The starting design is an antibody Fv that sits across the strands and loops of a Tox-PL-2 domain-containing protein from Flavihumibacter sp. CACIAM 22H1. Every structure and binding effect described here is a computational prediction, not a measurement.

Target sequence: MPDGRDVSKIVKGAGGEVRIFEINIGKNGLIGTPTKQLADNGMHRYVEVSIGNEVRIYDNFHPDGILKNDYIKEIGGIINGRIIEGEELIKSAKLIK

Starting design: VH: QVQLVQSGAEVKKPGSSVKVSCKASGGTISKSTVSWVRQAPGQGLEWMGWIYPGDGKTNYAQKFQGRVIITADESSNTAYMELNSLKSEDTAVYYCAKLPTNEDYDSDSDPIYALAIWGQGTMVTVSS VL: DIVLTQTPLSLPVSLGDQASISCRSSQSFLDGSNSLLLHWYLQKPGQSPKLLIYKASNRFSGVPDRFSGSGSGTDFTLKISRVEAEDLGVYFCSQANFRFRLTFGAGTKLELK

Here is the predicted structure of the unmutated complex.
């Protein structure tokens, strides 16, 4: 996770926003990308940075940021017999900060 | 407890389509993702795609993208796989299979992310 | 997608032999979590595949304790300590990524000499 204080200051100086979200799909939920596990306890936090029309996501496996639409395409989850695609995962995320 | 029962064998001509049904009994299909897997004679298992019946969203293997349509009908507790533009190499047994839920198995303490429940298979023969 | 390489493709045995089947994944997950989505199936002649081992090492309900799974990273093994006639058939490993796109190995046919 990037240092939120440093990133937030730079982003706000450029007229943007920094927000922290948490996905929670329940105990024993798996969240990941095709090549990387993001969580095995159903919980995953990420940083959303918006500057102008561009929205980027930062997490442990995207330290340099990824476009939000690309993040949605790559992440997925599985809990209790159900596969959850990235659009629903992101839509379900709760603002923490 | 949960069983998946598939429609009967089919003989098809090249260029036609087939639609195989997969009905769940002893449990509901709507809260579990259902996969379709095929096996050509003497060959291995090949994943085709899945559907979540609760919202109808699908994911297809790239090999079948554009030819396969997977659907579900929650009211009849049935999933469907339709394969279009059939070729002789589509001759195979087609299986539906699903991930278990807590209703299917007592797995609360040890989750299972594997296809634990399989239909009996449907033979589709494409004769030229 | 992930490629699974099973060896051997054919495994002739006598009843009572120990058998060992290998599955190697083309993709290493960064945290070594391949085992969470690495499973083994047995397909007996004329039957649907049946789950044997899930999460690399956990026996599914009703599977005898002569079956064991092990491995980590990209290398996984299924062992049968004493082969019985009911164990004959084709063994498949499977691996999914976290978007649950599945890959199966080509299979290992366990057959009598």
């Amino acid at each position: 996770m990037p240092d939120g204080r440093d990133v937030s200051k730079i982003v706000k100086g450029a007229g943007g926003e920094v927000r922290i979200f948490e996905i929670n799909i329940g105990k024993n939920g798996l969240i990941g990308t095709p090549t990387k596990q993001l969580a095995d306890n159903g919980m995953h936090r990420y940083v959303e940075v918006s500057i102008g029309n561009e929205v980027r996501i930062y997490d442990n496996f995207h330290p340099d940021g990824i476009l939000k639409n690309d993040y949605i395409k790559e992440i997925g989850g599985i809990i209790n017999g159900r596969i959850i695609e990235g659009e629903e995962l992101i839509k379900s995320a709760k603002l923490i900060k | 407890q949960v069983q998946l029962v598939q429609s009967g064998a089919e003989v098809k001509k090249p260029g036609s389509s087939v639609k195989v049904s997969c009905k769940a009994s002893g449990g509901t299909i709507s809260k579990s993702t259902v996969s379709w897997v095929r096996q050509a004679p003497g060959q291995g298992l090949e994943w085709m795609g899945w559907i979540y019946p609760g919202d109808g969203k699908t994911n297809y293997a790239q090999k079948f993208q554009g030819r396969v349509i997977i659907t579900a009908d929650e009211s009849s507790n049935t999933a469907y796989m339709e394969l279009n533009s059939l070729k002789s190499e589509d001759t195979a047994v087609y299986y539906c299979a699903k991930l278990p839920t807590n209703e299917d198995y007592d797995s609360d303490s040890d989750p299972i992310y594997a296809l634990a429940i399989w239909g009996q298979g449907t033979m589709v023969t494409v004769s030229s | 997608d992930i490629v699974l390489t099973q060896t051997p493709l054919s495994l002739p045995v006598s009843l009572g032999d120990q058998a060992s089947i290998s599955c190697r994944s083309s993709q290493s997950f960064l945290d070594g979590s391949n085992s969470l989505l690495l499973h083994w199936y047995l397909q007996k002649p004329g039957q649907s595949p049946k789950l044997l081992i899930y999460k690399a090492s956990n026996r599914f309900s009703g599977v005898p304790d002569r079956f064991s799974g092990s491995g980590s990273g990209t290398d996984f093994t299924l062992k049968i300590s004493r082969v019985e006639a009911e164990d004959l058939g084709v063994y498949f490993c499977s691996q999914a990524n976290f978007r649950f796109r599945l890959t199966f190995g080509a299979g290992t046919k366990l057959e009598l000499k």

Numbering is sequential along each chain. Binder residues carry VH or VL, and residues without a prefix are the target's.

VH gathers around the target segment from N80 to I83, with a backbone hydrogen bond from VH T33 to G81 and a salt bridge from VH D55 to R82. VL covers the stretch from L30 to Q37, and its third loop also reaches I78, I83 and E85. This design is the first baseline, and a variant replaces it only by improving on it.

## Variant 1

VH I29L + VH P100H + VL F100L alters a residue with no steady target contact, a proline whose backbone bonds to G81, and a ring resting against I78 and I83. The predicted verdict is an impaired binder.

VL L100 still meets both isoleucines, but VH H100 loses the G81 bond and VH T33 lets go of G81 and I83. That loosening may explain the loss, though no substitution is isolated.

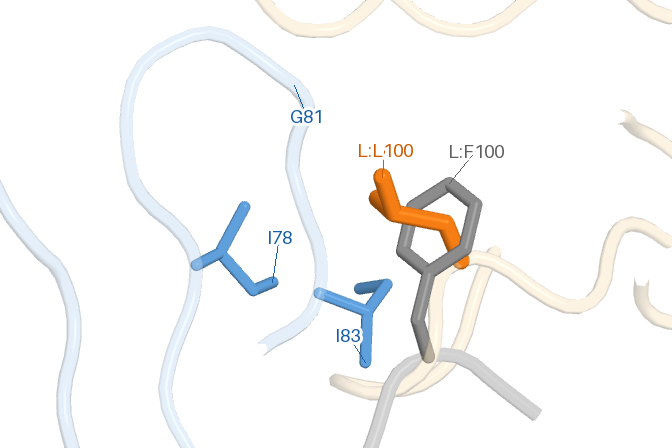
VL F100L beside I78, G81 and I83, with the old side chain gray, the new one orange and target residues blue. Dashes in these pictures mark polar contacts in a single prediction; some don't hold up in repeat predictions, and the text doesn't count them.

## Variant 2

In VH T101S + VH N102D + VL A56V, both original VH residues touch N80, while the alanine has no steady partner. The result is predicted to be a looser binder than the baseline.

VH S101 only grazes N80, and the backbone bonds from VH 102 to N80 and from VH P100 to G81 disappear. A poorer fit along this target loop is the likely cost.

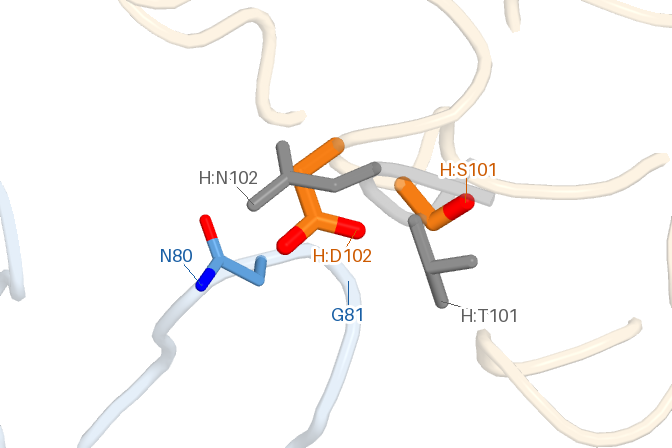
VH T101S and VH N102D near N80 and G81.

## Variant 3

VL F100L now comes alone, replacing the ring that lies against I78 and I83. It is computed to be strongly unfavorable for binding.

Leucine keeps both neighbors, yet VH T33 again loses G81 and I83. The ring's bulk or shape may help hold this segment against VH.

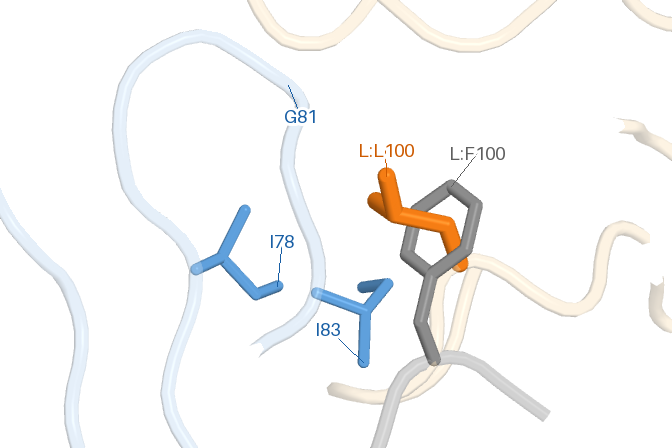
VL F100L with I78, G81 and I83.

## Variant 4

VH T101S + VL F29L + VL F98M replaces the threonine at N80, a phenylalanine at T35, and another spanning L30, G32, K36 and Q37. With these substitutions, the modelled binder appears to bind much less tightly.

VH S101 and VL L29 fall out of contact, while VL M98 trades K36 for I31 and T33. Backbone bonds to N80 and G81 also vanish, so either chain could be responsible.

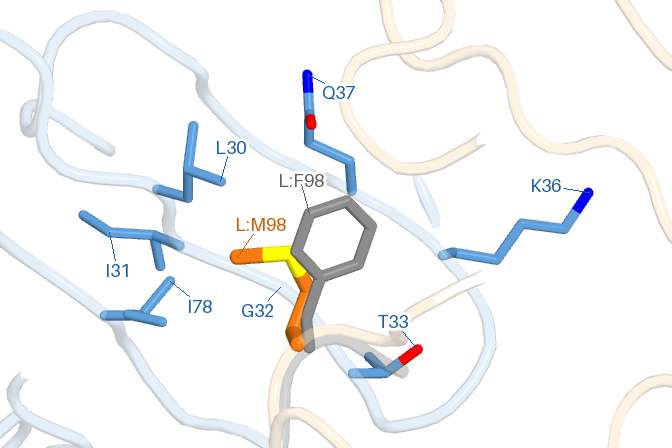
VL F98M among L30 to T33, K36, Q37 and I78.

## Variant 5

VH I29L + VH D108E + VL F29D changes the noncontacting isoleucine, an aspartate that brushes N28, and the phenylalanine at T35. The computed verdict is an improved binder, which becomes the baseline.

VH E108 bonds to N28 through its backbone, neither VH L29 nor VL D29 holds a steady contact, and VL S33 loses its hydrogen bond to Q37. These contacts do not settle which substitution helps.

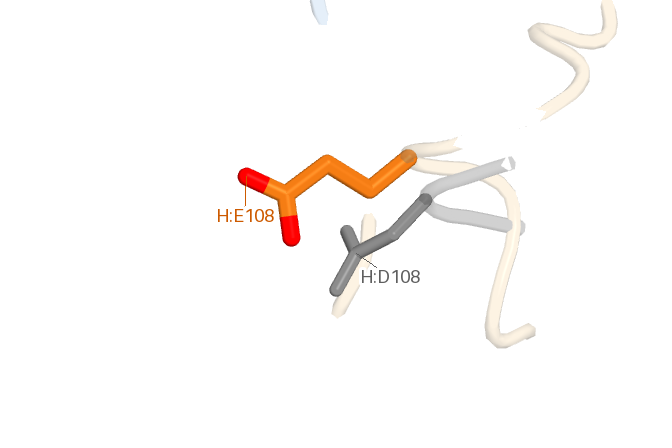
VH D108E, with no target residue near enough to draw.

## Variant 6

VL D31A removes a carboxylate that only skims Q37 and F61. The resulting binder is expected to be looser than the baseline.

Alanine still skims Q37, while VH L99 loses I78, VL R99 its packing with I75, and VL F100 its contact with G77. The local contacts explain little, so the aspartate may act indirectly, through loop shape or charge.

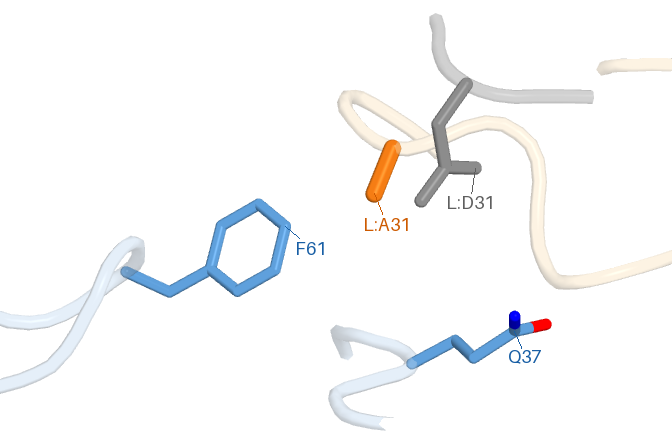
VL D31A near Q37 and F61.

## Variant 7

VH E108D + VH P111L + VL F98L alters two neighbors of N28 and the phenylalanine that meets G32, K36 and Q37 and bonds by its backbone to T33. The combination is predicted to be unfavorable for binding.

VH D108 keeps the N28 bond, and VH L111 adds N80. VL L98 picks up L30, I31 and I78 but gives up K36 and the T33 bond. Broader contact may not make up for a flat ring, though the effect is not isolated.

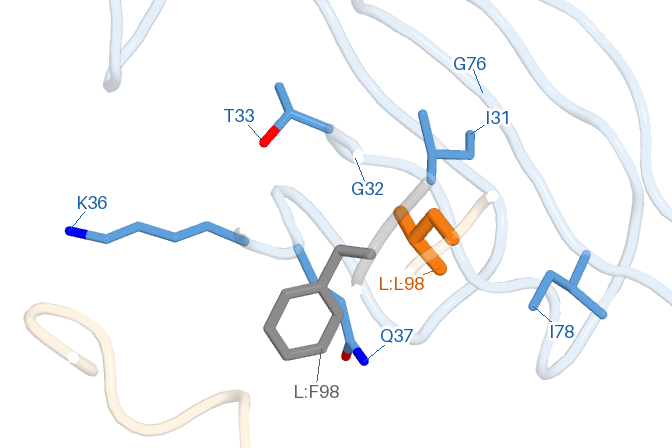
VL F98L among I31 to T33, K36, Q37, G76 and I78.

## Variant 8

VL R99H replaces an arginine that lies against P34 and I75, bonds to the backbone of T33 and of K73 to I75, and forms a salt bridge with E85. With histidine, the modelled binder appears to bind more tightly, and it becomes the baseline.

VL H99 fits against P34, I75 and G76 and hydrogen-bonds to E85 and the E74 backbone. A compact polar ring probably suits this site better than a long, flexible cation, even at the price of the salt bridge.

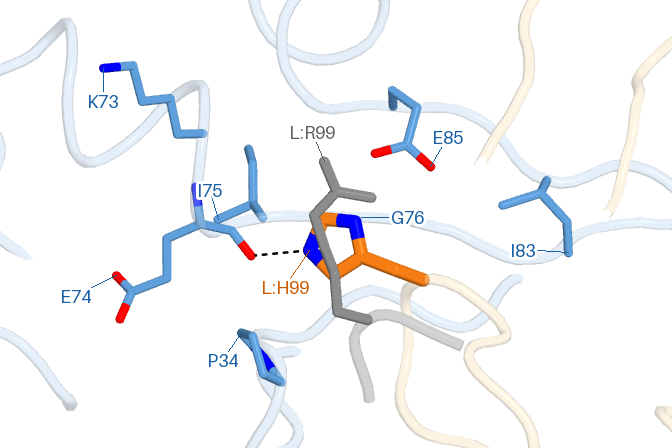
VL R99H beside P34, K73 to G76, I83 and E85.

## Variant 9

VH W50T exchanges the tryptophan covering I83 and E85 for a small polar residue. The predicted verdict is a severely impaired binder.

Threonine has no steady target contact, and VL contacts with L30 and G76 lapse too. It is probably too short to replace the broad indole surface over I83.

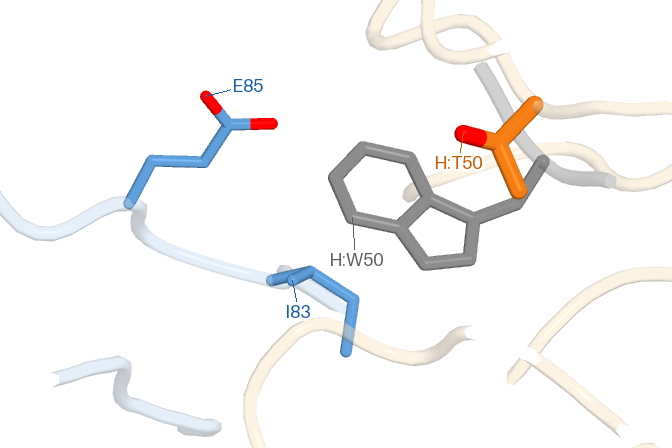
VH W50T facing I83 and E85.

## Variant 10

VH E108D shortens the residue whose backbone bonds to N28. The result is computed to be about as tight a binder as the baseline, which keeps glutamate.

The bond persists, as suits an interaction made by the main chain. This suggests that the gain in variant 5 owes more to its other substitutions.

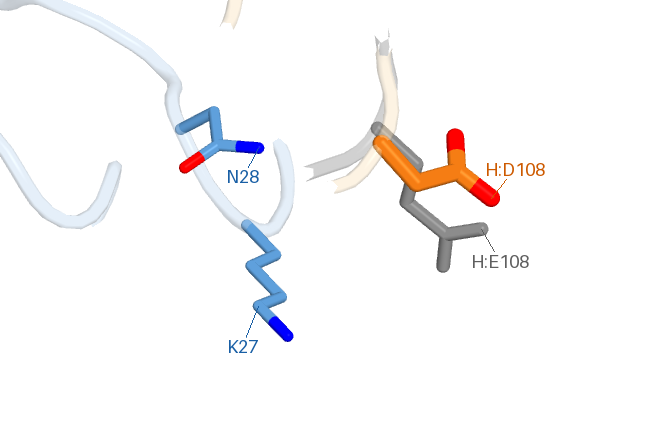
VH E108D near K27 and N28.

## Variant 11

VL F98M, on its own, replaces a residue that now contacts L30, I31, G32, K36 and Q37 and shares a backbone bond with G77. It is predicted to be strongly unfavorable for binding.

Methionine retains most of these neighbors but loses K36 and the G77 bond. Every replacement tried here loses K36, suggesting that the rigid ring spans this surface better than an aliphatic chain.

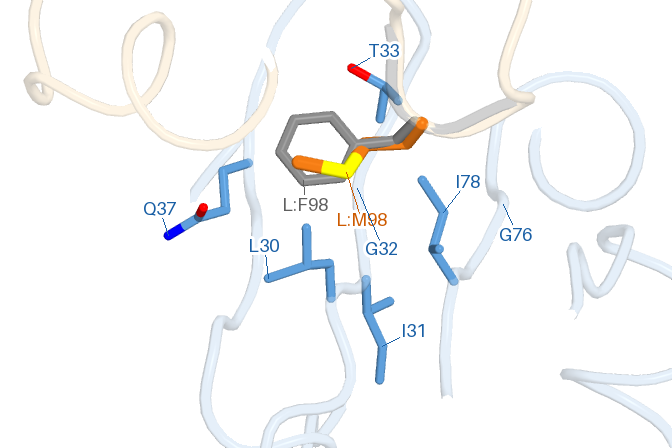
VL F98M among L30 to T33, Q37, G76 and I78.

## Variant 12

VH P100A + VL S28K + VL S33D changes a proline now grazing N80 and G81, a serine without steady contact, and a serine against Q37. With this set, the binder appears in the prediction to bind more tightly, and it becomes the baseline.

VH A100 and VL K28 engage no more than their predecessors, and VL D33 bonds to Q37 through its backbone. VL D29 now forms a salt bridge with K36, and VH T33 gains a bond to G81. The benefit may come from repositioned neighbors and cannot be assigned to one substitution.

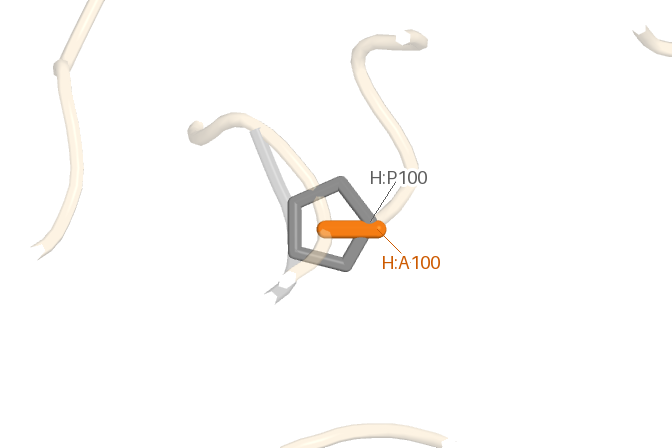
VH P100A, with no target residue close enough to show.

## Variant 13

VH Y52D + VH D55S + VH Y113K replaces the tyrosine against R82, the aspartate paired with R82, and the tyrosine that touches L30 and bonds to the N28 backbone. The computed verdict is a roughly equivalent binder, and the baseline stands.

VH D52 takes over the salt bridge as VH S55 withdraws. VH K113 preserves the tyrosine's contacts and adds I78. Moving the acid may balance out because R82 keeps a partner.

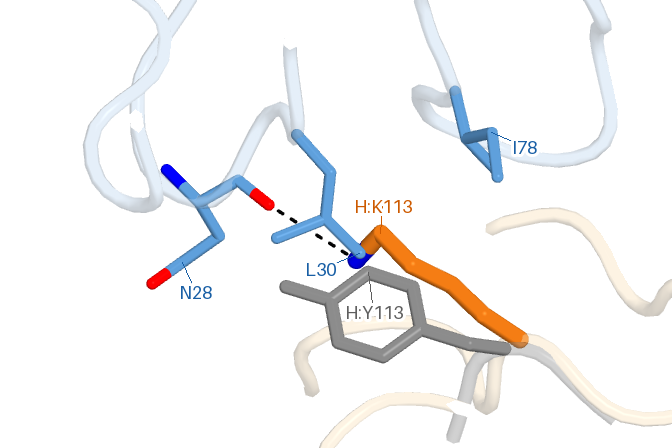
VH Y113K beside N28, L30 and I78.

## Variant 14

VL H99R restores arginine where histidine contacts P34, E74, I75, G76 and E85. The result is a looser predicted binder than the baseline.

Arginine keeps P34, bonds to the K73 backbone and regains the E85 salt bridge, but leaves I75 and G76. As in variant 8, close fit seems to matter more than charge.

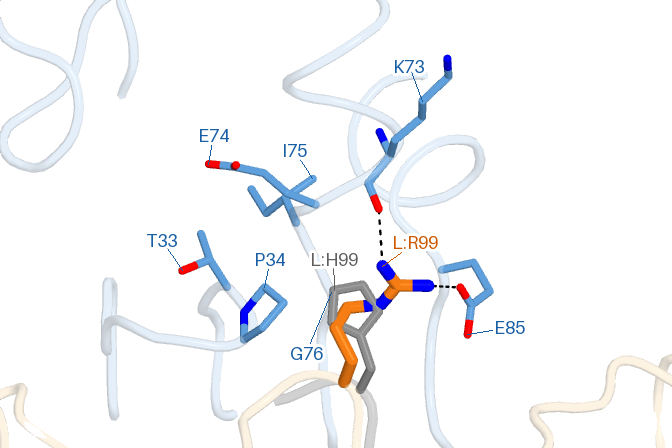
VL H99R among T33, P34, K73 to G76 and E85.

## Variant 15

VH T33S + VH Y52R + VH Y113F alters the threonine at G81 and I83, the tyrosine at R82, and the tyrosine at N28 and L30. The set is predicted to be about neutral for binding and is not carried forward.

VH S33 keeps the backbone pairing with G81, and VH F113 loses the N28 bond but adds I78. VH R52 reaches I83 and pairs with E88, yet sits near the like charge of R82, which loses its bridge to VH D55. Gains and losses plausibly cancel.

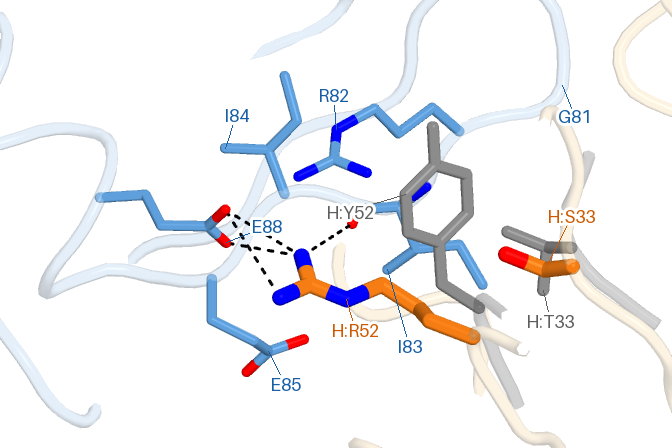
VH Y52R and VH T33S beside G81 to E85 and E88.

## Variant 16

VL F100M puts a flexible side chain in place of the ring touching I83. With methionine, the modelled binder appears to bind less tightly.

It reaches both I78 and I83, so the contacts do not explain the decline. Together with the leucine result, this suggests that hydrophobicity alone is insufficient here.

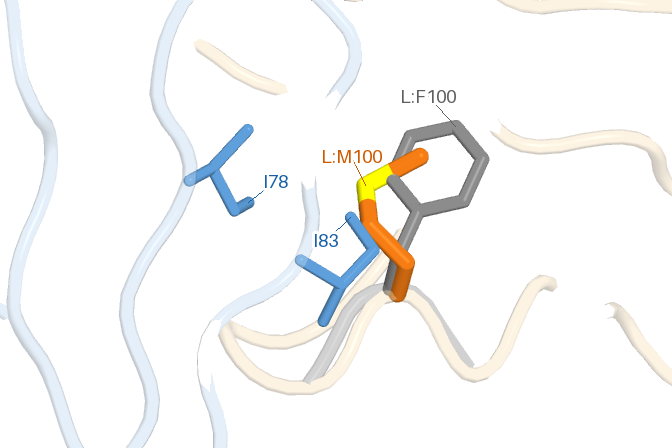
VL F100M next to I78 and I83.

## Variant 17

VL H99S shrinks the histidine that rests on P34, I75 and G76 and bonds to E74 and E85. The predicted verdict is an impaired binder.

Serine retains only P34. Although it can form hydrogen bonds, it is probably too short to reach the histidine's partners.

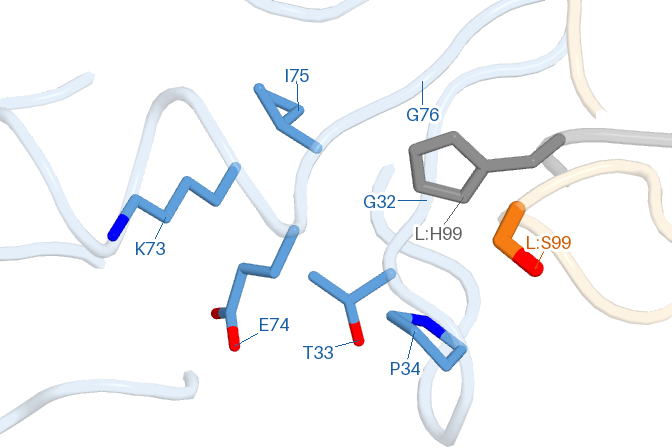
VL H99S near G32 to P34 and K73 to G76.

## Variant 18

VH L99F + VH A100V + VL H99F enlarges a leucine against G81 and an alanine skimming N80 and G81, and replaces the histidine bonded to E74 and E85. The result is computed to be a far looser binder than the baseline.

The complex cannot be modelled reliably, so no contacts are available to explain it. Phenylalanine cannot make histidine's side-chain hydrogen bonds, and the larger VH residues might crowd G81, but both ideas are conjecture.

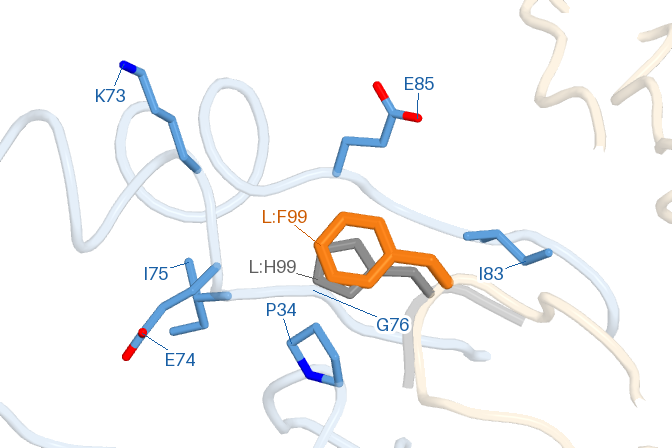
VL H99F with P34, K73 to G76, I83 and E85.

## The resulting design

The best design is variant 12, predicted to bind far better than the start. It carries VH I29L + VH P100A + VH D108E + VL S28K + VL F29D + VL S33D + VL R99H, and its interface is modelled with confidence.

Final design: VH: QVQLVQSGAEVKKPGSSVKVSCKASGGTLSKSTVSWVRQAPGQGLEWMGWIYPGDGKTNYAQKFQGRVIITADESSNTAYMELNSLKSEDTAVYYCAKLATNEDYDSESDPIYALAIWGQGTMVTVSS VL: DIVLTQTPLSLPVSLGDQASISCRSSQKDLDGDNSLLLHWYLQKPGQSPKLLIYKASNRFSGVPDRFSGSGSGTDFTLKISRVEAEDLGVYFCSQANFHFRLTFGAGTKLELK

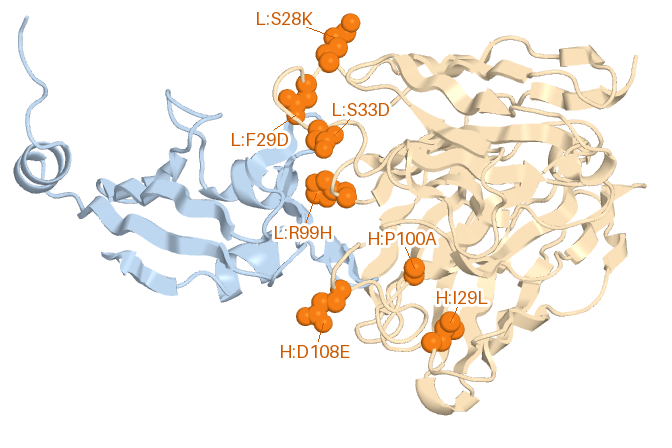
The final complex, with the target pale blue, the binder pale orange and side chains that differ from the start as orange spheres.

## What the target asks of a binder

The predictions favor keeping three aromatic residues: VH W50 over I83 and E85, VL F100 against I83, and VL F98 across L30 to G32, K36 and Q37. At VL 99 they favor histidine over arginine or serine, probably because it combines close packing with hydrogen bonds to E74 and E85.

Around this core, the favored design keeps backbone bonds from VH T33 to G81 and from VH N102 to N80. Its first VL loop is acidic near K36 and Q37, although only VL D31 is tested alone, and VL D29 and VL D33 arrive with other substitutions. VH 108 accepts either acid, and VH 33, 52, 55 and 113 tolerate the combinations tried.

The predictions argue against trimming VH W50 to threonine, removing the VL D31 carboxylate, or exchanging VL F98 or VL F100 for leucine or methionine, even where the replacement seems to touch as much of the target.